Side-chain requirements of a minibinder against a bacterial glyoxalase-family protein

A binder that covers a mixed protein surface must bury nonpolar side chains without stranding the polar groups between them. The site considered here, on a bacterial glyoxalase/bleomycin resistance protein/dioxygenase, poses this problem: its strands present aliphatic and aromatic residues, while the adjoining helices and loops add an aspartate and glutamines.

The target sequence is: MSVRTVTHLNFRGQARDALHFYRQALAGQLTLVSYGDAGQPGLAADPSHVIWGQVATDAGFHVMAYDVQADLPWNPGENAFFISLRCDSEDEARTLWNALGEGGTVREPMGPSPWSPLYGKLEDRFGVIWLIDVAVAYR

The starting 65-residue minibinder is: QIKVEVDSDSEDDDGKVEAIERLARFLRSAKGPSVATIQQELSHAFSAGLSRRQVKAIVRRAQRQ

The predicted pose of the binder on its target:
């Protein structure tokens, strides 16, 4: 199967800050373009808002984001979607937990679970919910 | 430790040339495009290897027309 999935995490003015935060937390590659840089300043109240951006890593993490135009409804919802990060080691999981958790709220403290030696659930400072665990090889 | 330079010049790739032409044509011909359409064209351009600097240059050139 050749289909690829990319998640869009959309905001209402915070996309630049969120993408920079994710780039730092995941050590990824950041690309973003403002409404002004795309030659479309009239589509946004603030031309410095992000019309399109992304963070990607060589290991397969990939999200896109933008700032939704004021004339469209925007509602981040509650518990409708989570993002799972499956880590290769406990050190990687703890590193991401500490980075993504900066300024956020712990939903389920990181600790042992039935499927992973480390699992936790946090809400980051932008309201995105992350589940972080250690990938366990099937035996 | 292996580091790979991510930004490369666009002159060396037929796929990059086609992406430059596609973005330039879109910017010249589109009348009141939706945000979704603009995002699709930007995503295509960056997937083809264009840099942010190249995209800005293409936009600036189209605006001078």
């Amino acid at each position: 199967m050749s289909v690829r999935t990319v998640t869009h995490l959309n905001f209402r003015g915070q996309a630049r800050d969120a993408l920079h935060f994710y780039r730092q937390a995941l050590a990824g590659q950041l690309t973003l373009v403002s409404y002004g840089d795309a030659g479309q300043p009239g589509l946004a109240a603030d031309p410095s808002h992000v019309i399109w951006g992304q963070v990607a890593t060589d290991a397969g993490f990939h999200v896109m984001a933008y700032d939704v135009q004021a004339d469209l409804p925007w509602n981040p919802g509650e518990n409708a979607f989570f993002i799972s990060l499956r880590c290769d080691s406990e050190d990687e999981a703890r590193t991401l937990w500490n980075a993504l958790g900066e300024g956020g709220t712990v939903r389920e403290p990181m600790g042992p679970s039935p499927w992973s030696p480390l699992y936790g659930k946090l809400e980051d400072r932008f309201g995105v919910i992350w589940l972080i665990d250690v990938a366990v090889a099937y035996r | 430790q292996i580091k790979v330079e991510v930004d490369s010049d666009s002159e060396d790739d037929d796929g990059k040339v086609e992406a430059i032409e596609r973005l330039a044509r879109f910017l010249r011909s589109a009348k009141g495009p939706s945000v979704a359409t603009i995002q699709q064209e930007l995503s295509h351009a960056f997937s083809a290897g264009l840099s942010r600097r190249q995209v800005k240059a293409i936009v600036r050139r189209a605006q001078r027309q």

All structures and binding outcomes here are computed rather than measured. In the starting complex, binder helix 2 lies across the target's V33, I51 and W52, and helix 3 meets the target's D37 and A38. Each round mutates the best binder so far, called the incumbent, and is judged against it. Mutations carry forward only when the variant becomes the incumbent.

In round 1, with R52E, the modelled complex seems more tightly bound. The arginine on helix 3 only grazes target L32, whereas glutamate hydrogen-bonds to that residue's backbone and rests against target T31. Binder Q39 also gains contact with target I51. Arginine may fit poorly beside this strand, although the comparison does not establish which new contact, if any, matters. This variant becomes the incumbent.

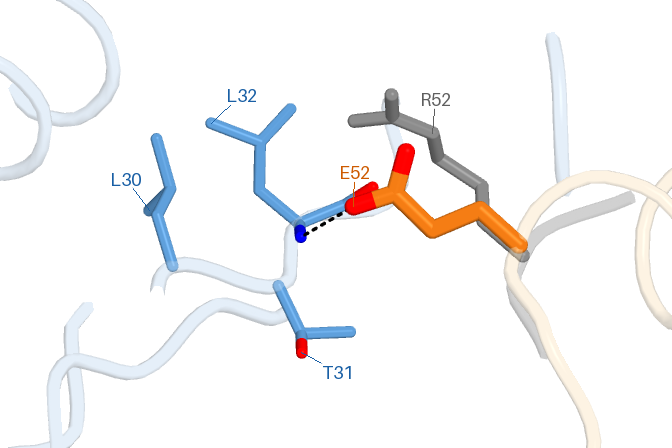
R52E is shown beside target L30, T31 and L32, with the old side chain gray, the new one orange and target residues blue. Dashes in these pictures mark polar contacts in a single prediction; only those that persist from model to model count as bonds in the text.

In round 2, predicted binding strength for the F46Y variant is far lower than for the incumbent. Either ring on helix 2 lies against target T31, V33 and W52, but binder Q39 loses its packing against target I51, as does binder E52 against target T31. The added hydroxyl may be costly to bury without a hydrogen-bond partner.

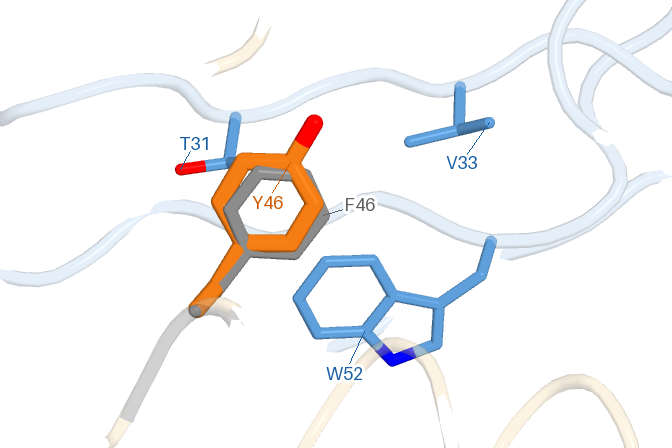
F46Y is shown with target T31, V33 and W52.

In round 3, computed binding after E52K is about the same. Lysine keeps the hydrogen bond to the target's L32 backbone, gives up target T31 and forms a salt bridge with target D37. The position evidently tolerates either charge, and the binder keeps E52.

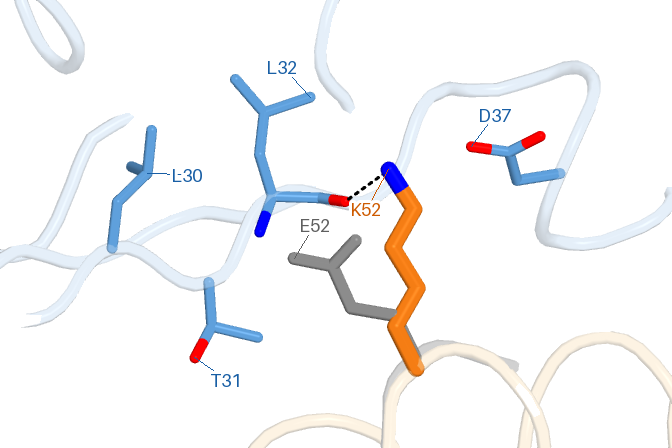
E52K is shown with target L30, T31, L32 and D37.

In round 4, with S43Y, the modelled complex seems about as tightly bound. Serine on helix 2 touches target W52, and tyrosine extends to target M64 as well. Binder Q39 meanwhile loses contact with target Y66, which may offset the added packing.

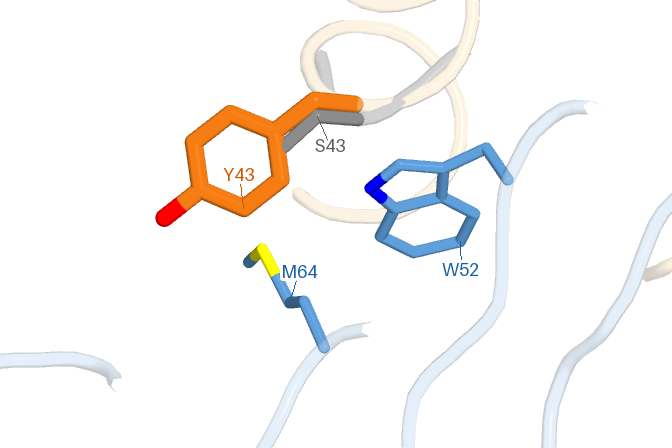
S43Y is shown with target W52 and M64.

In round 5, the V35F variant has a far lower predicted binding strength than the incumbent. Valine on helix 2 nestles among target I51, Y66 and Q69, but with phenylalanine the binder cannot be placed reliably. The ring is plausibly too large for this space.

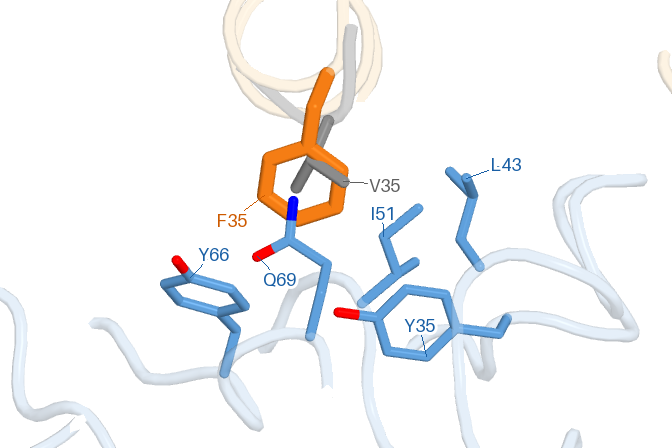
V35F is shown with target Y35, L43, I51, Y66 and Q69.

In round 6, binding after K56Y is predicted to be weaker. Lysine on helix 3 forms a salt bridge with target D37. Tyrosine still touches that aspartate, and adds packing against target V33 and a hydrogen bond to the target's L32 backbone. These additions apparently fail to replace the charge pair.

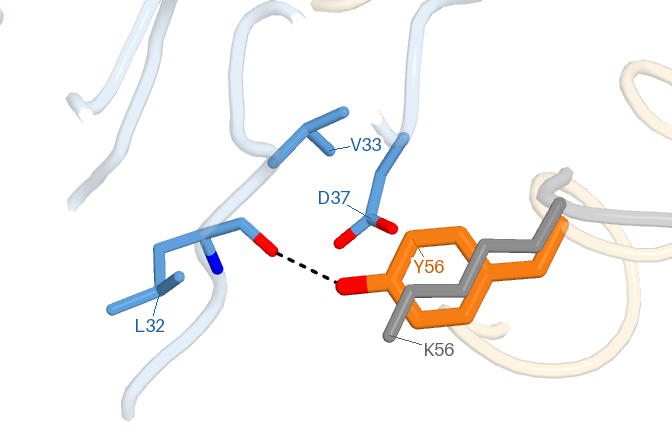
K56Y is shown with target L32, V33 and D37.

In round 7, with L42Y+E52R+K56R, the modelled complex seems far more loosely bound. On helix 2, Y42 keeps leucine's contact with target V33 and reaches target A38, which binder V59 no longer touches. Binder R52 gives up the backbone hydrogen bond and the contact with target T31, while binder R56 preserves the salt bridge. The return to R52 undoes an earlier gain, and tyrosine may crowd the interface, but the loss cannot be apportioned.

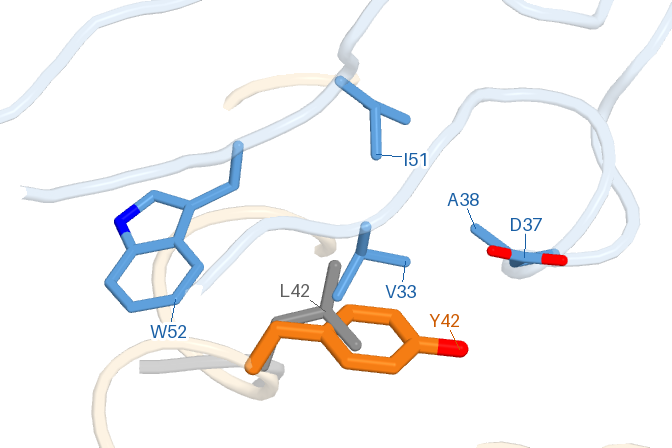
L42Y is shown with target V33, D37, A38, I51 and W52.

In round 8, computed binding strength for the K56L variant is lower than for the incumbent. Leucine lies against target D37 but cannot pair with its carboxylate as lysine does. Together with the tyrosine variant, this suggests that positive charge is what makes binder K56 useful.

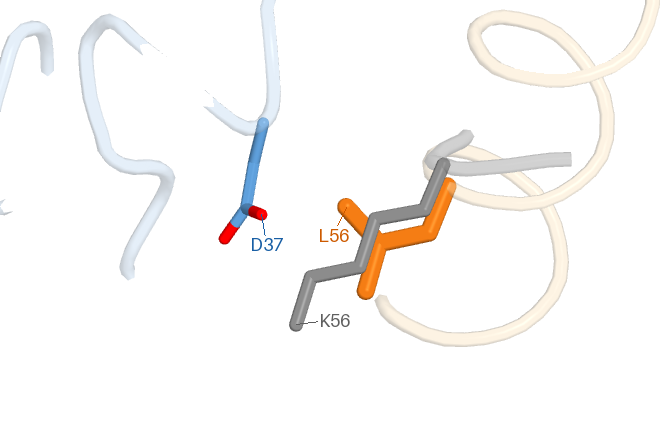
K56L is shown with target D37.

In round 9, binding after I38Y+Q39V+K56V is expected to be much weaker. In the incumbent, I38 on helix 2 touches target Q40 and I51, binder Q39 hydrogen-bonds to the target's I51 backbone, and binder K56 pairs with target D37. The variant has no dependable bound arrangement. Valine side chains can supply neither polar interaction, and tyrosine adds bulk, so several causes are possible.

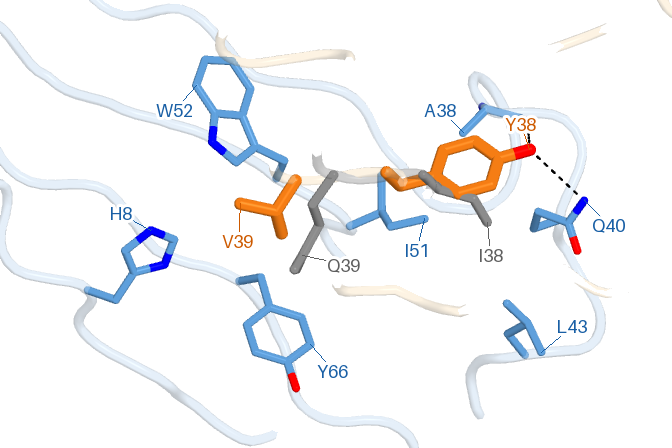
I38Y+Q39V is shown with target residues including Q40, I51, W52 and Y66.

In round 10, with E52V, the modelled complex seems about as tightly bound. Valine merely brushes target T31 and L32 and lacks glutamate's hydrogen bond to the backbone. That bond therefore appears dispensable, and the contacts do not explain why arginine fares worse here.

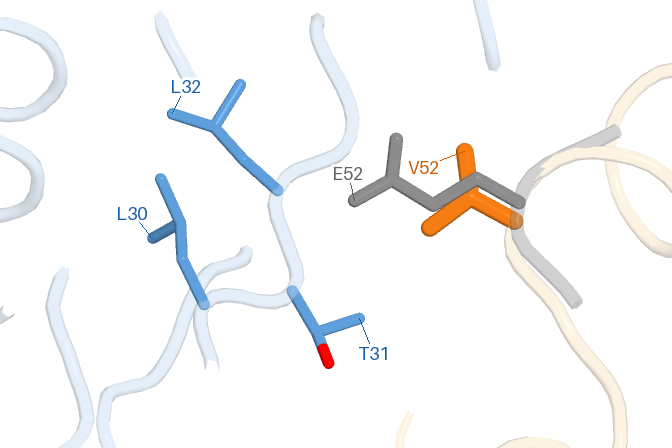
E52V is shown with target L30, T31 and L32.

In round 11, predicted binding strength for the Q39M+L42I+S43A variant falls far below the incumbent's. The original helix 2 residues together cover target V33, I51, W52 and Y66, whereas the variant's placement is too uncertain to assign contacts. Methionine lacks glutamine's amide, isoleucine branches closer to the backbone than leucine, and alanine drops a hydroxyl. Any of these changes could contribute.

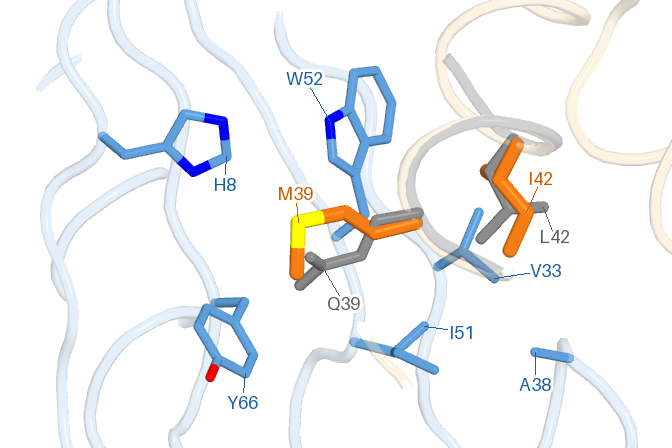
Q39M+L42I is shown with target residues including V33, I51, W52 and Y66.

In round 12, computed binding after Q39K is weaker. Lysine retains glutamine's packing against target I51, W52 and Y66 but loses the hydrogen bond to the target's I51 backbone. Since the neighbours are unchanged, the amide's pairing with the strand is the likely source of glutamine's advantage.

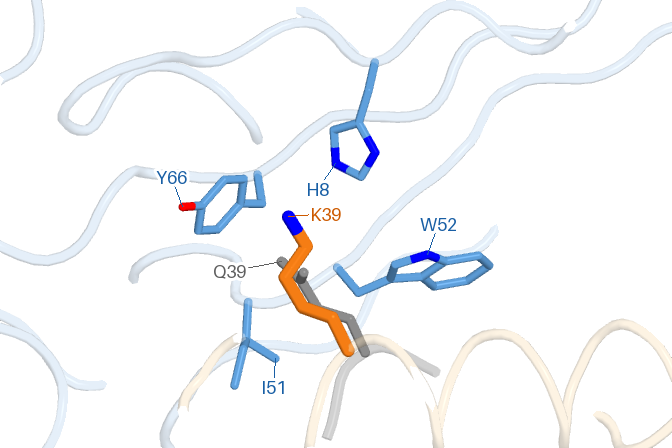
Q39K is shown with target H8, I51, W52 and Y66.

In round 13, with S43I, the modelled complex seems more tightly bound. Isoleucine keeps serine's contact with target W52 and adds target M64, although binder Q39 loses its packing against target I51. Tyrosine reaches the same residues without benefit, so the gain may depend on how a compact, branched side chain fits them. The incumbent now carries R52E+S43I.

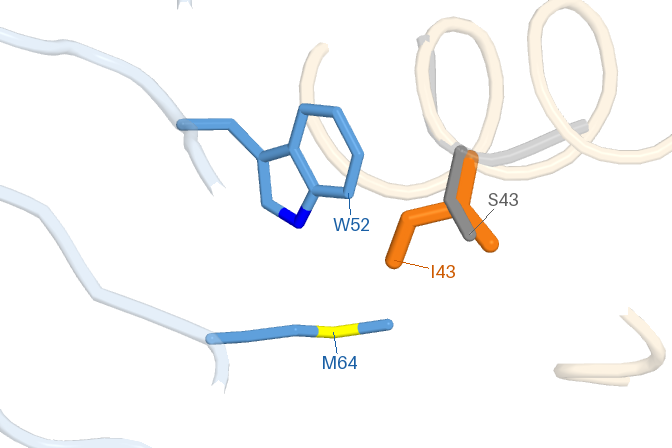
S43I is shown with target W52 and M64.

In round 14, the V59D variant has a much lower predicted binding strength than the incumbent. Valine on helix 3 rests against target A38, but aspartate finds no stable partner and the binder shifts. Its K3, V4 and E5 now meet target D37, V33 and R16, respectively, while its V35, F46 and E52 lose contacts. A carboxylate is probably ill suited to facing an alanine methyl group next to the target's acidic D37.

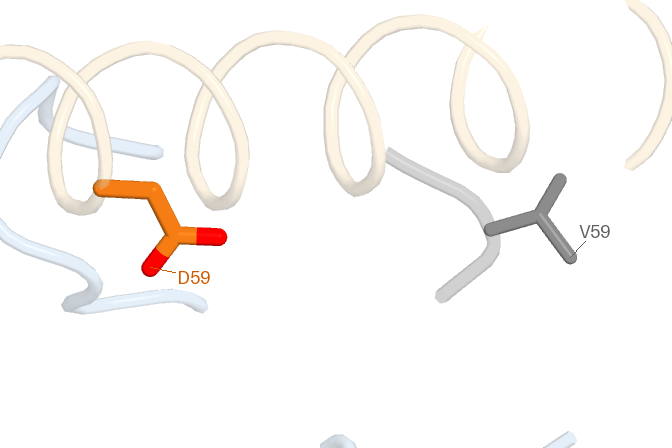
V59D is shown with the old binder laid onto the new pose, and no target residue is near enough to be drawn.

In round 15, binding after L42R is predicted to be far weaker. Leucine sits against target V33 and W52, and no trustworthy bound structure emerges with arginine. A long, charged side chain is presumably hard to accommodate on this nonpolar patch.

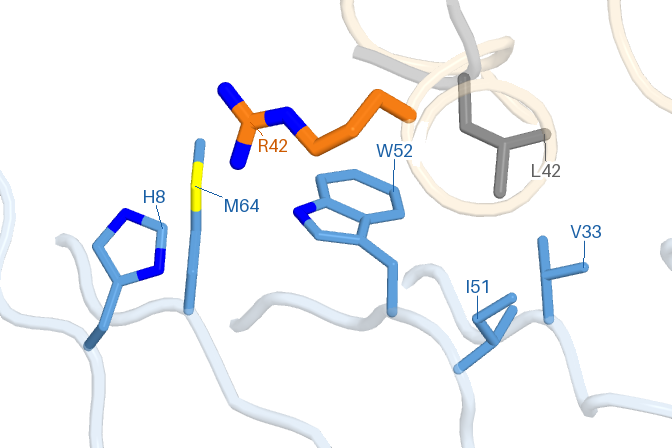
L42R is shown laid onto the earlier design's pose, with target H8, V33, I51, W52 and M64.

In round 16, with Q39W, the modelled complex seems far more loosely bound. Glutamine bonds to the target's I51 backbone and touches target W52, while tryptophan leaves the binder's position unresolved. Like lysine, it removes the amide, and its rigid bulk may add a steric penalty.

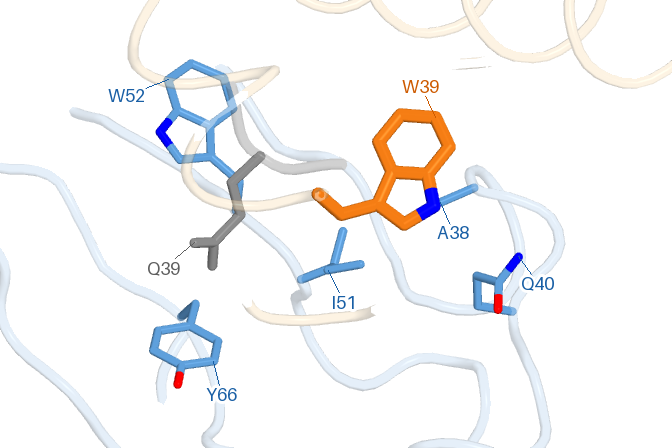
Q39W is shown with target A38, Q40, I51, W52 and Y66.

In round 17, computed binding strength for the I38V+I43T+Q63M variant is higher than for the incumbent. Binder V38 keeps isoleucine's contacts with target Q40 and I51. Binder T43 exchanges packing against target W52 and M64 for a hydrogen bond to that tryptophan. On helix 3, M63 settles against target G39, which glutamine only skims, and a flexible nonpolar chain may suit the backbone that glycine leaves exposed. Elsewhere, binder P33 meets target Q40, binder V35 trades target Y66 for target L43, and binder K56 gains a hydrogen bond to the target's L32 backbone. No mutation can be credited alone, and all three pass into the new incumbent.

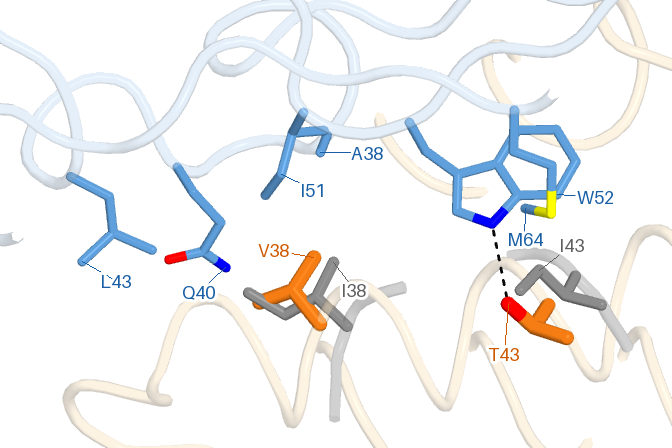
I38V+I43T is shown with target A38, Q40, L43, I51, W52 and M64.

In round 18, predicted binding after V59L is weaker. Leucine touches target A38 just as valine does, but binder V38 loses contact with target Q40. The longer side chain may hold the binder slightly away, suggesting that size matters here as well as polarity.

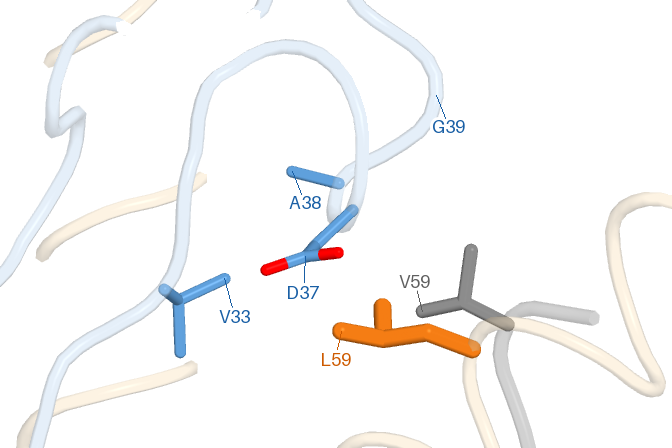
V59L is shown with target V33, D37, A38 and G39.

The best design overall is that of round 17, which differs from the start by I38V+S43T+R52E+Q63M. It is predicted to bind far more strongly than the start, through a confidently modelled interface.

Its sequence is: QIKVEVDSDSEDDDGKVEAIERLARFLRSAKGPSVATVQQELTHAFSAGLSERQVKAIVRRAMRQ

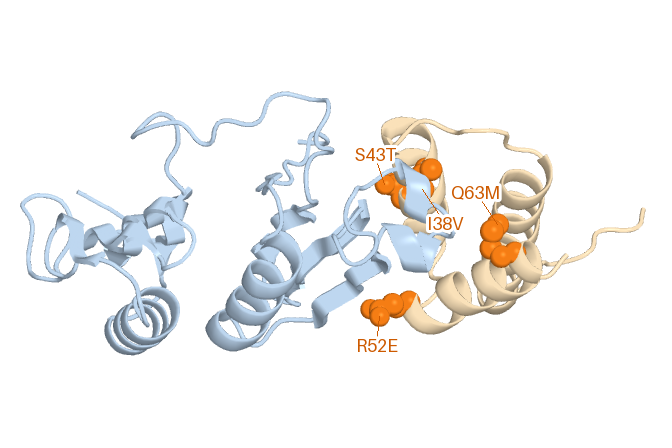
The whole final complex is shown with the target pale blue, the binder pale orange and the side chains that differ from the start as orange spheres.

Against this target, the predictions favor closely sized nonpolar side chains supported by specific polar interactions. On binder helix 2, L42 and F46 cover the target's V33 and W52, small aliphatic residues at 35 and 38 lie against target I51, and Q39 offers an amide to that residue's backbone. On helix 3, the predictions favor lysine at 56 opposite target D37 and valine at 59 against target A38. Binder position 43 does best with a compact, branched residue, either isoleucine or, in company with V38 and M63, threonine. Position 52 accepts glutamate, lysine or valine about equally, with arginine less favored. The changes to avoid, on these predictions, are extra bulk at binder positions 35 and 59, arginine at 42, aspartate at 59, a hydroxyl on the ring at 46, and removal of the amide at 39 or the positive charge at 56.